Researcher: The target is a beta-hydroxyacyl-ACP dehydratase from an unclassified Spirochaetota bacterium.

Target sequence: MNELWHFLKNLTETDAHGISAETRLETGSLWFDGHFPGSPILPGIAQIAIVSDVLKEHAKRNSRDIAISGISRVRFRQFVRPGDTLQVTVTPDKHDPSVYKFRVLCNGQIACNGLMATAPRTRS

Starting nanobody, numbered sequentially along the chain: QVQLVESGGGLVQAGGSLRLSCAASGSISSAKAMGWYRQAPGKQRELVAAILGESPKLYADSVKGRFTLSRDNAKNTVYLQMNSLKPEDTAVYYCNVFRGGNYWGQGTQVTVSS

Predicted complex (target, then binder):
Amino acid sequence: MNELWHFLKNLTETDAHGISAETRLETGSLWFDGHFPGSPILPGIAQIAIVSDVLKEHAKRNSRDIAISGISRVRFRQFVRPGDTLQVTVTPDKHDPSVYKFRVLCNGQIACNGLMATAPRTRS
Amino acid sequence: QVQLVESGGGLVQAGGSLRLSCAASGSISSAKAMGWYRQAPGKQRELVAAILGESPKLYADSVKGRFTLSRDNAKNTVYLQMNSLKPEDTAVYYCNVFRGGNYWGQGTQVTVSS
């Protein structure tokens, strides 16, 4: 089990058929190693990994097994540091419900947003 | 413990191409994430291109269609093919691998002149 993923909490289905979750970034998280000594900052790809896990949990709660088929329009708006709490929200797009809008909030402000496309998981 | 060595940087005119290489001292086939970041003078380091596990490759909007990330697991090497280079691509480019730890290369300078 990935250390980062088992800290998801307050998972709540939203009115828009999405899910919201929280995670607190521990100072001992391996994601901070080497990025940067003396000034730890969460790499952008780690935020995407968190979103992917939230989206997969959302699908699982709806009896679906999914793979991520696309990631697009990603914007990183601010740094995320050890001890910060992230609120992650994924909401299905109204035009294509296999595509989800995601937002990562850090202390109430957007740290990252974008789109994540899904497909049913097949044998791979 | 993984050591990463970047190469392939240099000076190139706008519209030109460069291919960056990142040789890893150990296997990258089991890495959870790998890719490239860049940092221009006075700017924050930003994600350029990455692979997260089984997910499709992720590219920053500013490089999509111009840069191609690839890997060769047999050579433990990650590549970044950079085409149609622009002066705003000028930066130090860093290789990154996450496998039981987060590892970074020392960086390679790319300078694109107008």

Modeller: All structures and binding changes here are computed predictions, not laboratory measurements.

Researcher: The first variant changes the binder's lysine 32 to glutamate, alanine 50 to tryptophan and phenylalanine 98 to tryptophan. Lys32 has no steady contact, Ala50 meets target Ile45, and Phe98 target Leu30 and Trp31. Is that neutral for binding?

Modeller: No, it is predicted to be very detrimental, with no reliable pose. Two tryptophans may crowd the interface.

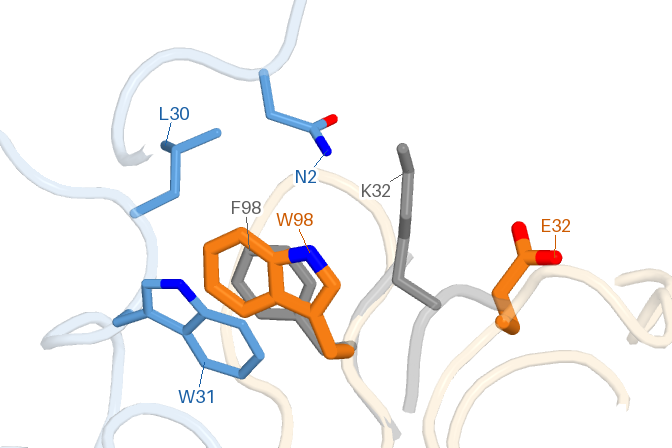
Phenylalanine 98 to tryptophan and lysine 32 to glutamate, overlaid on the earlier pose near target Leu30 and Trp31, with old side chains gray, new ones orange and target residues blue. Each close-up shows one of several predicted models, with close polar atoms joined by dashes; the discussion ignores those that don't recur across predictions.

Researcher: Take alanine 33 to glycine, leucine 52 to glutamate and phenylalanine 98 to isoleucine. Ala33 and Leu52 share target Ile45, and Leu52 also reaches Ile48 and Ala49. How is the favourability of binding affected?

Modeller: It goes down in the prediction, and placement becomes uncertain. Glutamate plausibly suits that nonpolar helix poorly.

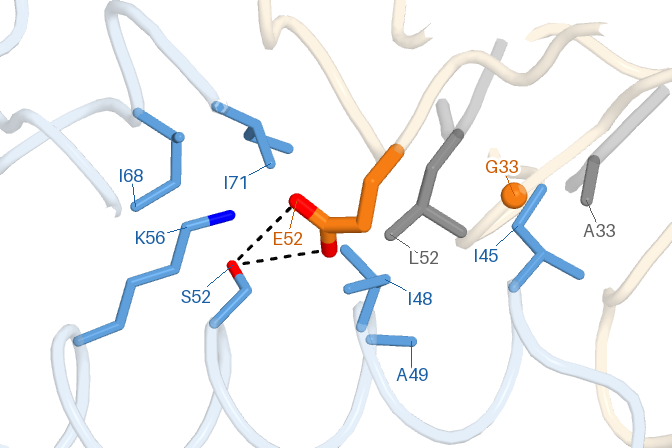
Leucine 52 to glutamate and alanine 33 to glycine, near target Ile45, Ile48 and Ala49.

Researcher: Do serine 55 to asparagine, proline 56 to alanine and leucine 58 to aspartate loosen the hold? Ser55 grazes target Ile68, Pro56 rests on Ile68 and Gly70, and Leu58 on Ile71 and Val74.

Modeller: Yes, the modelled hold is reduced. No dependable pose emerges to show why.

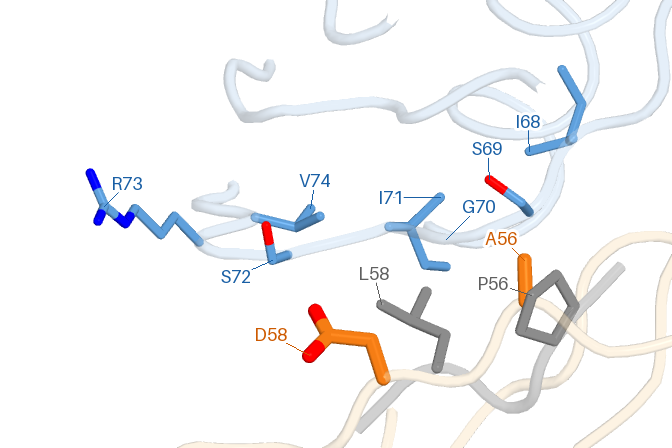
Proline 56 to alanine and leucine 58 to aspartate, along target Ile68 to Val74.

Researcher: At those same contacts, do serine 55 to lysine, leucine 58 to tyrosine and phenylalanine 98 to glutamate make a stronger partner?

Modeller: No, a weaker one is predicted, without a settled pose. Glu98 may be a poor neighbour for target Leu30 and Trp31.

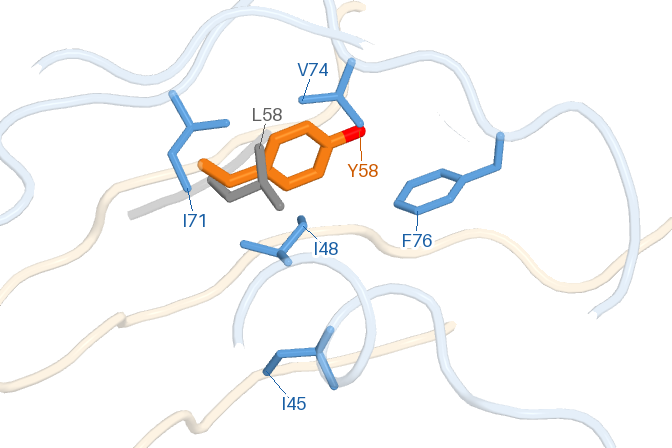
Leucine 58 to tyrosine, near target Ile71 and Val74.

Researcher: Does binding rise after lysine 32 to arginine, alanine 33 to glutamate and glycine 101 to leucine? Gly101 only brushes target Leu30.

Modeller: No, predicted binding falls sharply, and the pose is unresolved. Charge beside target Ile45, where Ala33 sat, is one possible cause.

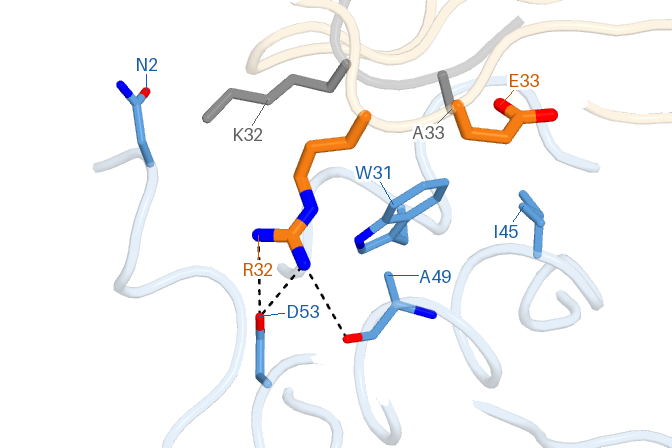
Alanine 33 to glutamate and lysine 32 to arginine, near target Trp31, Ile45 and Asp53.

Researcher: After proline 56 to arginine alone, against target Ile68 and Gly70, is binding more or less avid?

Modeller: Much less avid, the prediction suggests, with no trustworthy pose. A long, charged side chain probably fits badly against that strand.

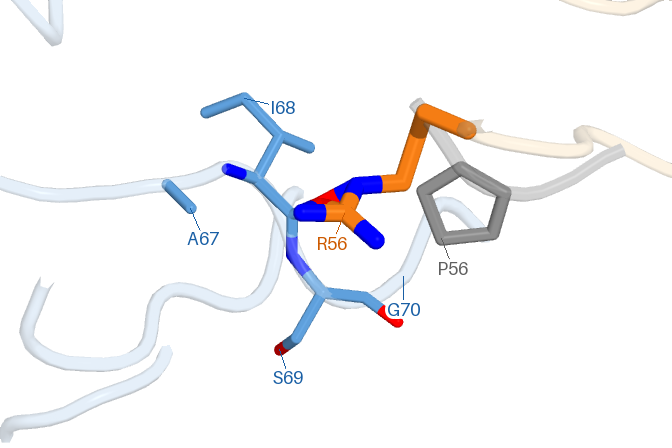
Proline 56 to arginine, beside target Ala67 to Gly70.

Researcher: Are leucine 52 to phenylalanine, leucine 58 to glutamate and phenylalanine 98 to histidine neutral together? All three original residues make nonpolar contacts.

Modeller: No, they are computed to be highly detrimental. The binder finds no clear position, so the cause stays open.

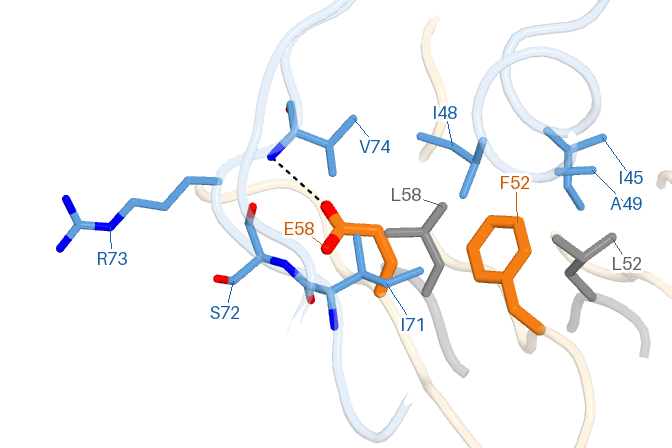
Leucine 52 to phenylalanine and leucine 58 to glutamate, near target Ile48, Ile71 and Val74.

Researcher: Asn102 lies against target Trp31 and hydrogen-bonds to the backbone there and at Asp33. How does asparagine 102 to serine affect favourability?

Modeller: Predicted favourability is essentially unaffected. Ser102 only skims that loop, and binder Asp61 loses its salt bridge to target Arg75. A new hydrogen bond from binder Tyr37 to target Gly44 may compensate.

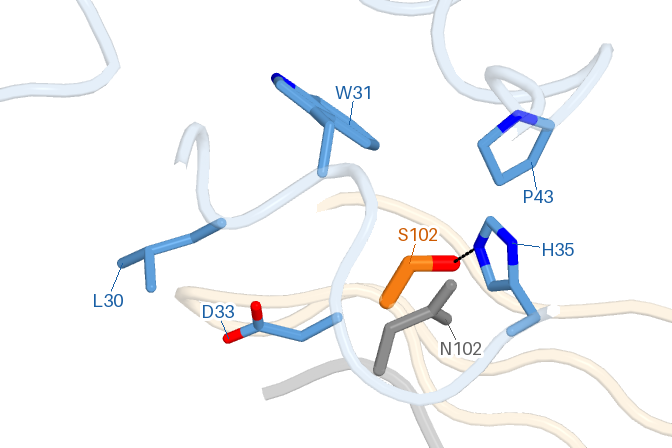
Asparagine 102 to serine, near target Trp31 and Asp33.

Researcher: Do lysine 32 to threonine, proline 56 to glutamine and phenylalanine 98 to leucine, from those same starting contacts, reduce the hold?

Modeller: Yes, the expected hold is greatly reduced, and no pose is convincing. Glutamine, like arginine, may be too long at 56.

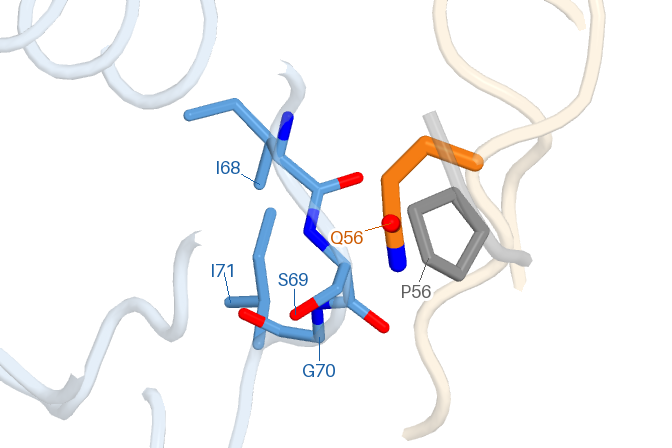
Proline 56 to glutamine, beside target Ile68 to Ile71.

Researcher: Do alanine 33 to glycine, serine 55 to aspartate and asparagine 102 to glutamine give a stronger partner? These sit by target Ile45, Ile68 and Trp31, respectively.

Modeller: No, a weaker one in the model, with uncertain placement. Losing alanine's methyl against target Ile45 could contribute.

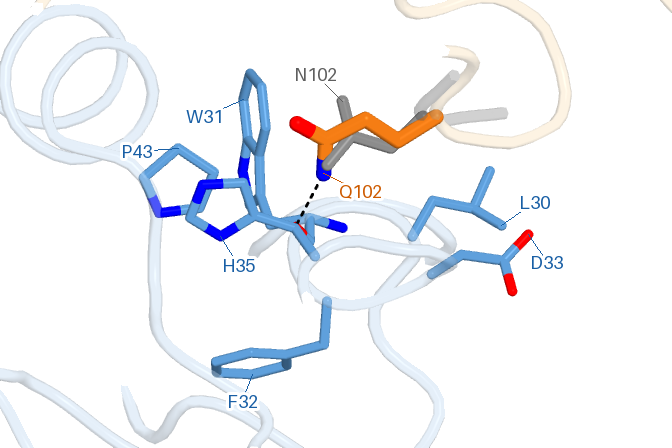
Asparagine 102 to glutamine, near target Trp31 and Asp33.

Researcher: Does binding rise with just serine 55 to arginine, at that light contact with target Ile68?

Modeller: Yes, predicted binding rises, making this the best design so far. Arg55 has no steady partner, so the effect may be indirect. Binder Lys32 gains target Trp31, while binder Phe98 trades Leu30 for Pro43.

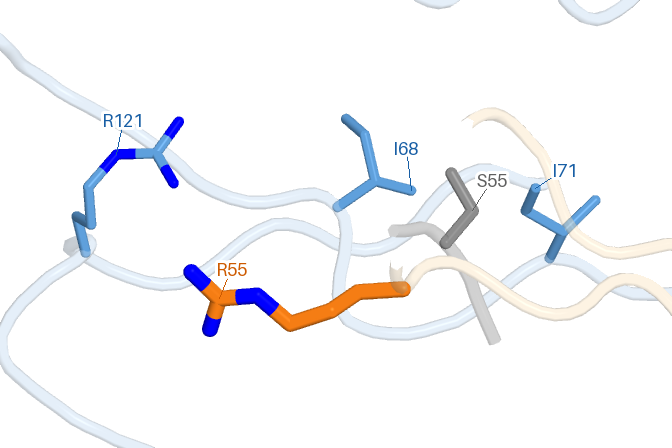
Serine 55 to arginine, near target Ile68, Ile71 and Arg121.

Researcher: From there, take leucine 52 to phenylalanine, arginine 55 to leucine and asparagine 102 to arginine. Leu52 touches target Ile48 and Ala49, and Asn102 bonds to Asp33. More or less avid?

Modeller: Less avid, by prediction. Phe52 reaches target Trp5 and Trp31, Leu55 meets Ala49 and Ile68, and Arg102 keeps Asp33. But the pose shifts, pulling binder Lys32 and Phe98 off Trp31 and Ala33 off Ile45, which may outweigh those gains.

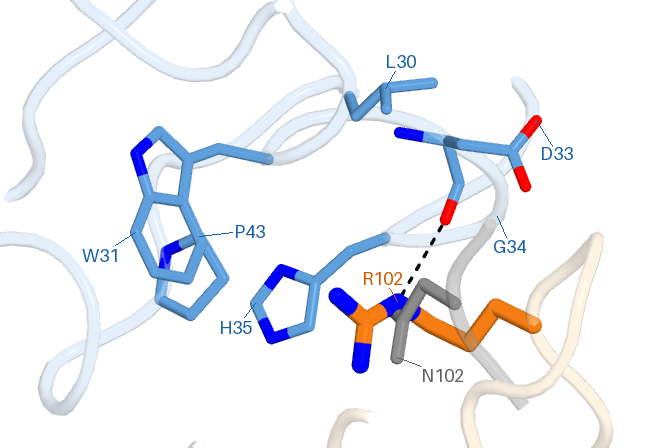
Asparagine 102 to arginine, near target Asp33, Gly34 and His35.

Researcher: Are lysine 32 to phenylalanine, arginine 55 to aspartate and arginine 99 to valine neutral? Lys32 rests on target Trp5 and Trp31, Arg55 is free, and Arg99 grazes Trp5.

Modeller: Yes, about neutral as modelled, so they are not kept. Phe32 retains both tryptophans, Val99 is unengaged, and Asp55 forms salt bridges with target Lys56 and Arg121. Lost packing on target Ile68 and Val74, by binder Pro56 and Leu58, may offset that.

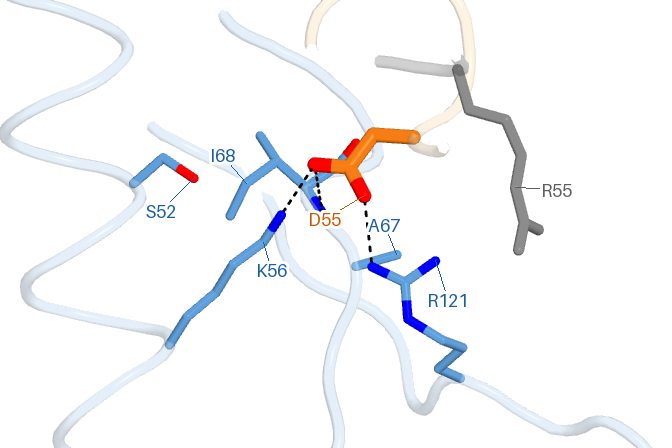
Arginine 55 to aspartate, near target Lys56, Ile68 and Arg121.

Researcher: How do proline 56 to alanine, phenylalanine 98 to leucine and glycine 100 to arginine affect favourability? Pro56 touches target Ile68; Phe98 covers Trp5, Trp31, Pro43 and Ile45; Gly100 brushes Trp5 and Leu30.

Modeller: Predicted favourability goes up, and all three carry forward. In a shifted pose, Ala56 lies along target Ile68 to Ile71, and Leu98 meets Trp31 and Ala46. Arg100 pairs with target Glu3 and bonds through its backbone to Trp31, while binder Lys32 pairs with Asp53. Smaller side chains and matched charges may seat the binder better, though none is tested alone.

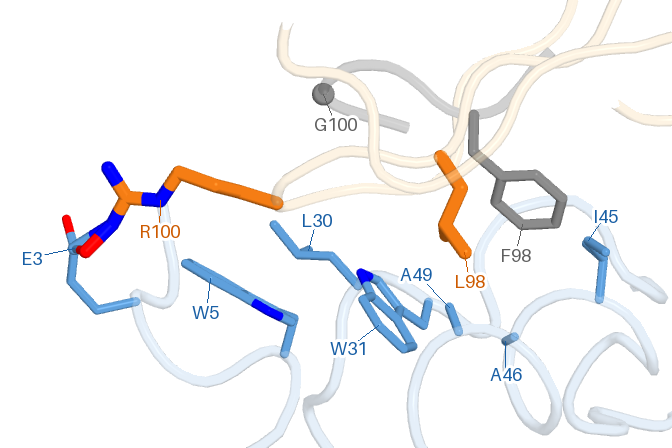
Phenylalanine 98 to leucine and glycine 100 to arginine, near target Glu3, Trp31 and Ala46.

Researcher: Do leucine 58 to aspartate, glycine 101 to arginine and asparagine 102 to threonine loosen the hold? Leu58 touches target Val74, Gly101 skims Leu30 and Trp31, and Asn102 bonds to the Leu30, Trp31 and Asp33 backbone.

Modeller: No, the predicted hold becomes firmer, giving a new best design so far. Asp58 hydrogen-bonds to the backbone of target Arg73 and Val74, Arg101 forms a salt bridge with Asp33, and Thr102 keeps bonds to Leu30 and Asp33. The added polar pairing probably helps. Asp58, like Ala56 and Leu98, appeared in a losing combination earlier, so context seems to matter.

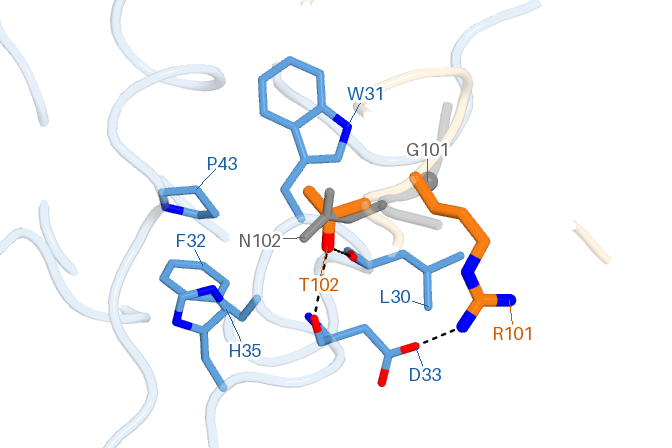
Asparagine 102 to threonine and glycine 101 to arginine, near target Leu30, Trp31 and Asp33.

Researcher: Leu52 now sits among target Ile48, Ser52, Ile68, Ile71 and Met116. Does leucine 52 to threonine give a stronger partner?

Modeller: No, a far weaker one is predicted. Thr52 reaches only Ile48 and Ile71, and is probably too short and polar to fill this hydrophobic patch.

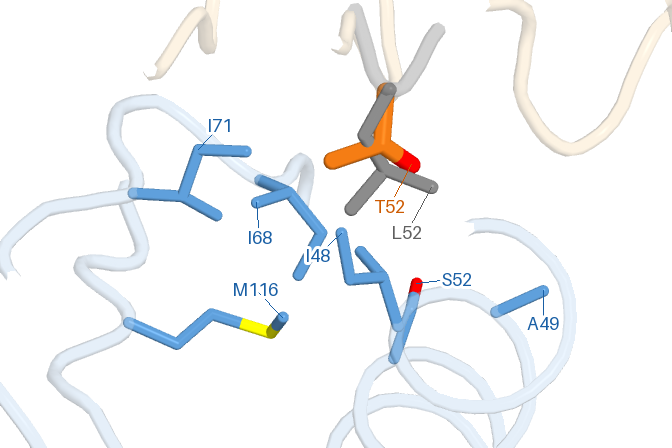
Leucine 52 to threonine, among target Ile48, Ile68, Ile71 and Met116.

Researcher: Does binding rise after arginine 99 to leucine? Arg99 only just reaches target Trp31.

Modeller: No, computed binding stays flat, and Arg99 remains. Leu99 makes no lasting contact, suggesting this side chain matters little.

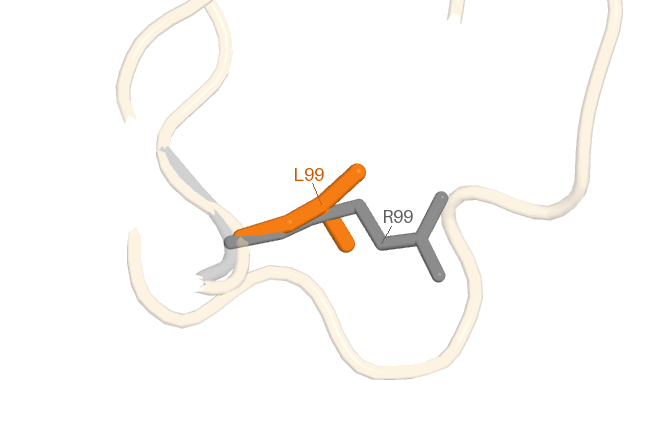
Arginine 99 to leucine, with no target residue close enough to draw.

Researcher: Take methionine 34 to valine, arginine 55 to asparagine and threonine 102 to serine. Met34 grazes target Ile45, Arg55 is free, and Thr102 bonds to Leu30 and Asp33. More or less avid?

Modeller: Far less avid, it seems from the model. Val34 and Asn55 have no steady contacts, Ser102 loses target Asp33, and binder Asp58 lets go of Val74. Weakening both anchors may explain it, though Met34 also normally supports a nanobody's core.

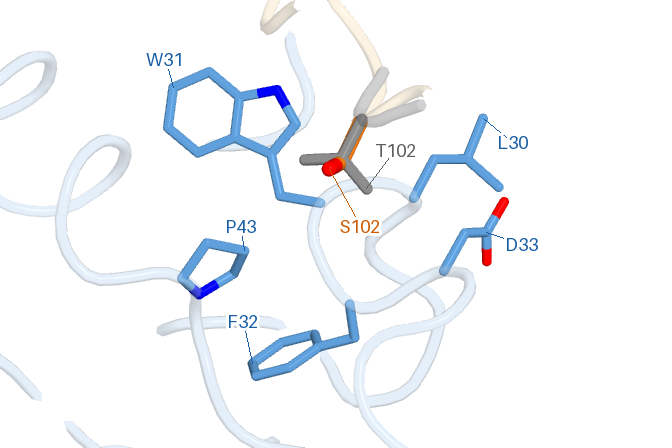
Threonine 102 to serine, near target Leu30, Trp31 and Asp33.

Researcher: Are lysine 32 to glutamine, leucine 52 to tryptophan and asparagine 96 to leucine neutral? Lys32 pairs with target Asp53, Leu52 fills its patch, and Asn96 touches Ile45.

Modeller: No, they are predicted to be very detrimental. Leu96 keeps Ile45, but Gln32 reduces the salt bridge to a hydrogen bond, and Trp52 trades Ser52, Ile68 and Met116 for Ile45 and Ala49. Binder Leu47 loses target Gly44, Ile45 and Phe76, perhaps because tryptophan props the surfaces apart.

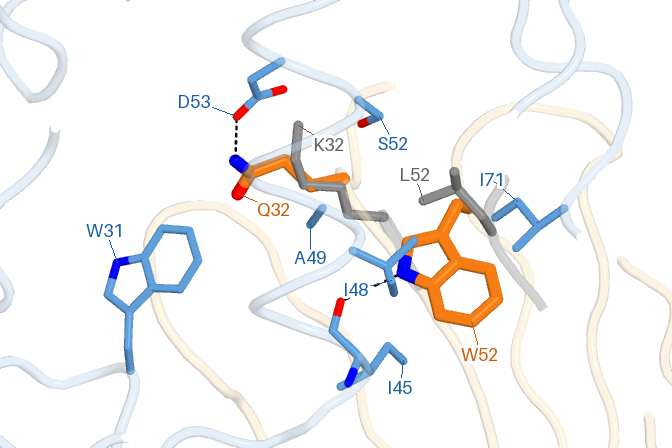
Leucine 52 to tryptophan and lysine 32 to glutamine, near target Ile45, Ile48 and Asp53.

Researcher: Which design is best overall?

Modeller: The one carrying Arg55, Ala56, Asp58, Leu98, Arg100, Arg101 and Thr102. It is predicted to bind far better than the start, with moderate confidence in the interface.

Final sequence: QVQLVESGGGLVQAGGSLRLSCAASGSISSAKAMGWYRQAPGKQRELVAAILGERAKDYADSVKGRFTLSRDNAKNTVYLQMNSLKPEDTAVYYCNVLRRRTYWGQGTQVTVSS

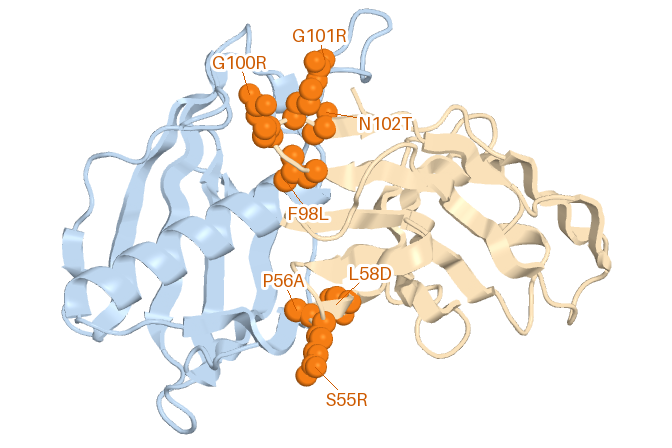
The final complex, target pale blue and binder pale orange, with side chains that differ from the start as orange spheres.

Researcher: What does this target want from a binder?

Modeller: The predictions favor compact nonpolar packing edged with polar anchors. Binder Leu52 fills the patch around target Ile48, Ile68 and Ile71, while binder Ala33, Leu47 and Leu98 cover target Ile45. Along the target's strand, they favor a small residue at binder position 56 and a backbone hydrogen-bond acceptor, aspartate, at 58.

Binder Lys32, Arg101 and Asp61 pair with target Asp53, Asp33 and Arg75, and binder Arg100 and Thr102 grip the backbone around target Trp31. Arginine is favored over serine at binder 55 for unclear reasons, and 99 is tolerant.

Avoid long side chains at binder 56 and short polar ones at 52. Aromatics at 52 and charge at 33 or 98 also look unfavorable, though they appear only alongside other replacements.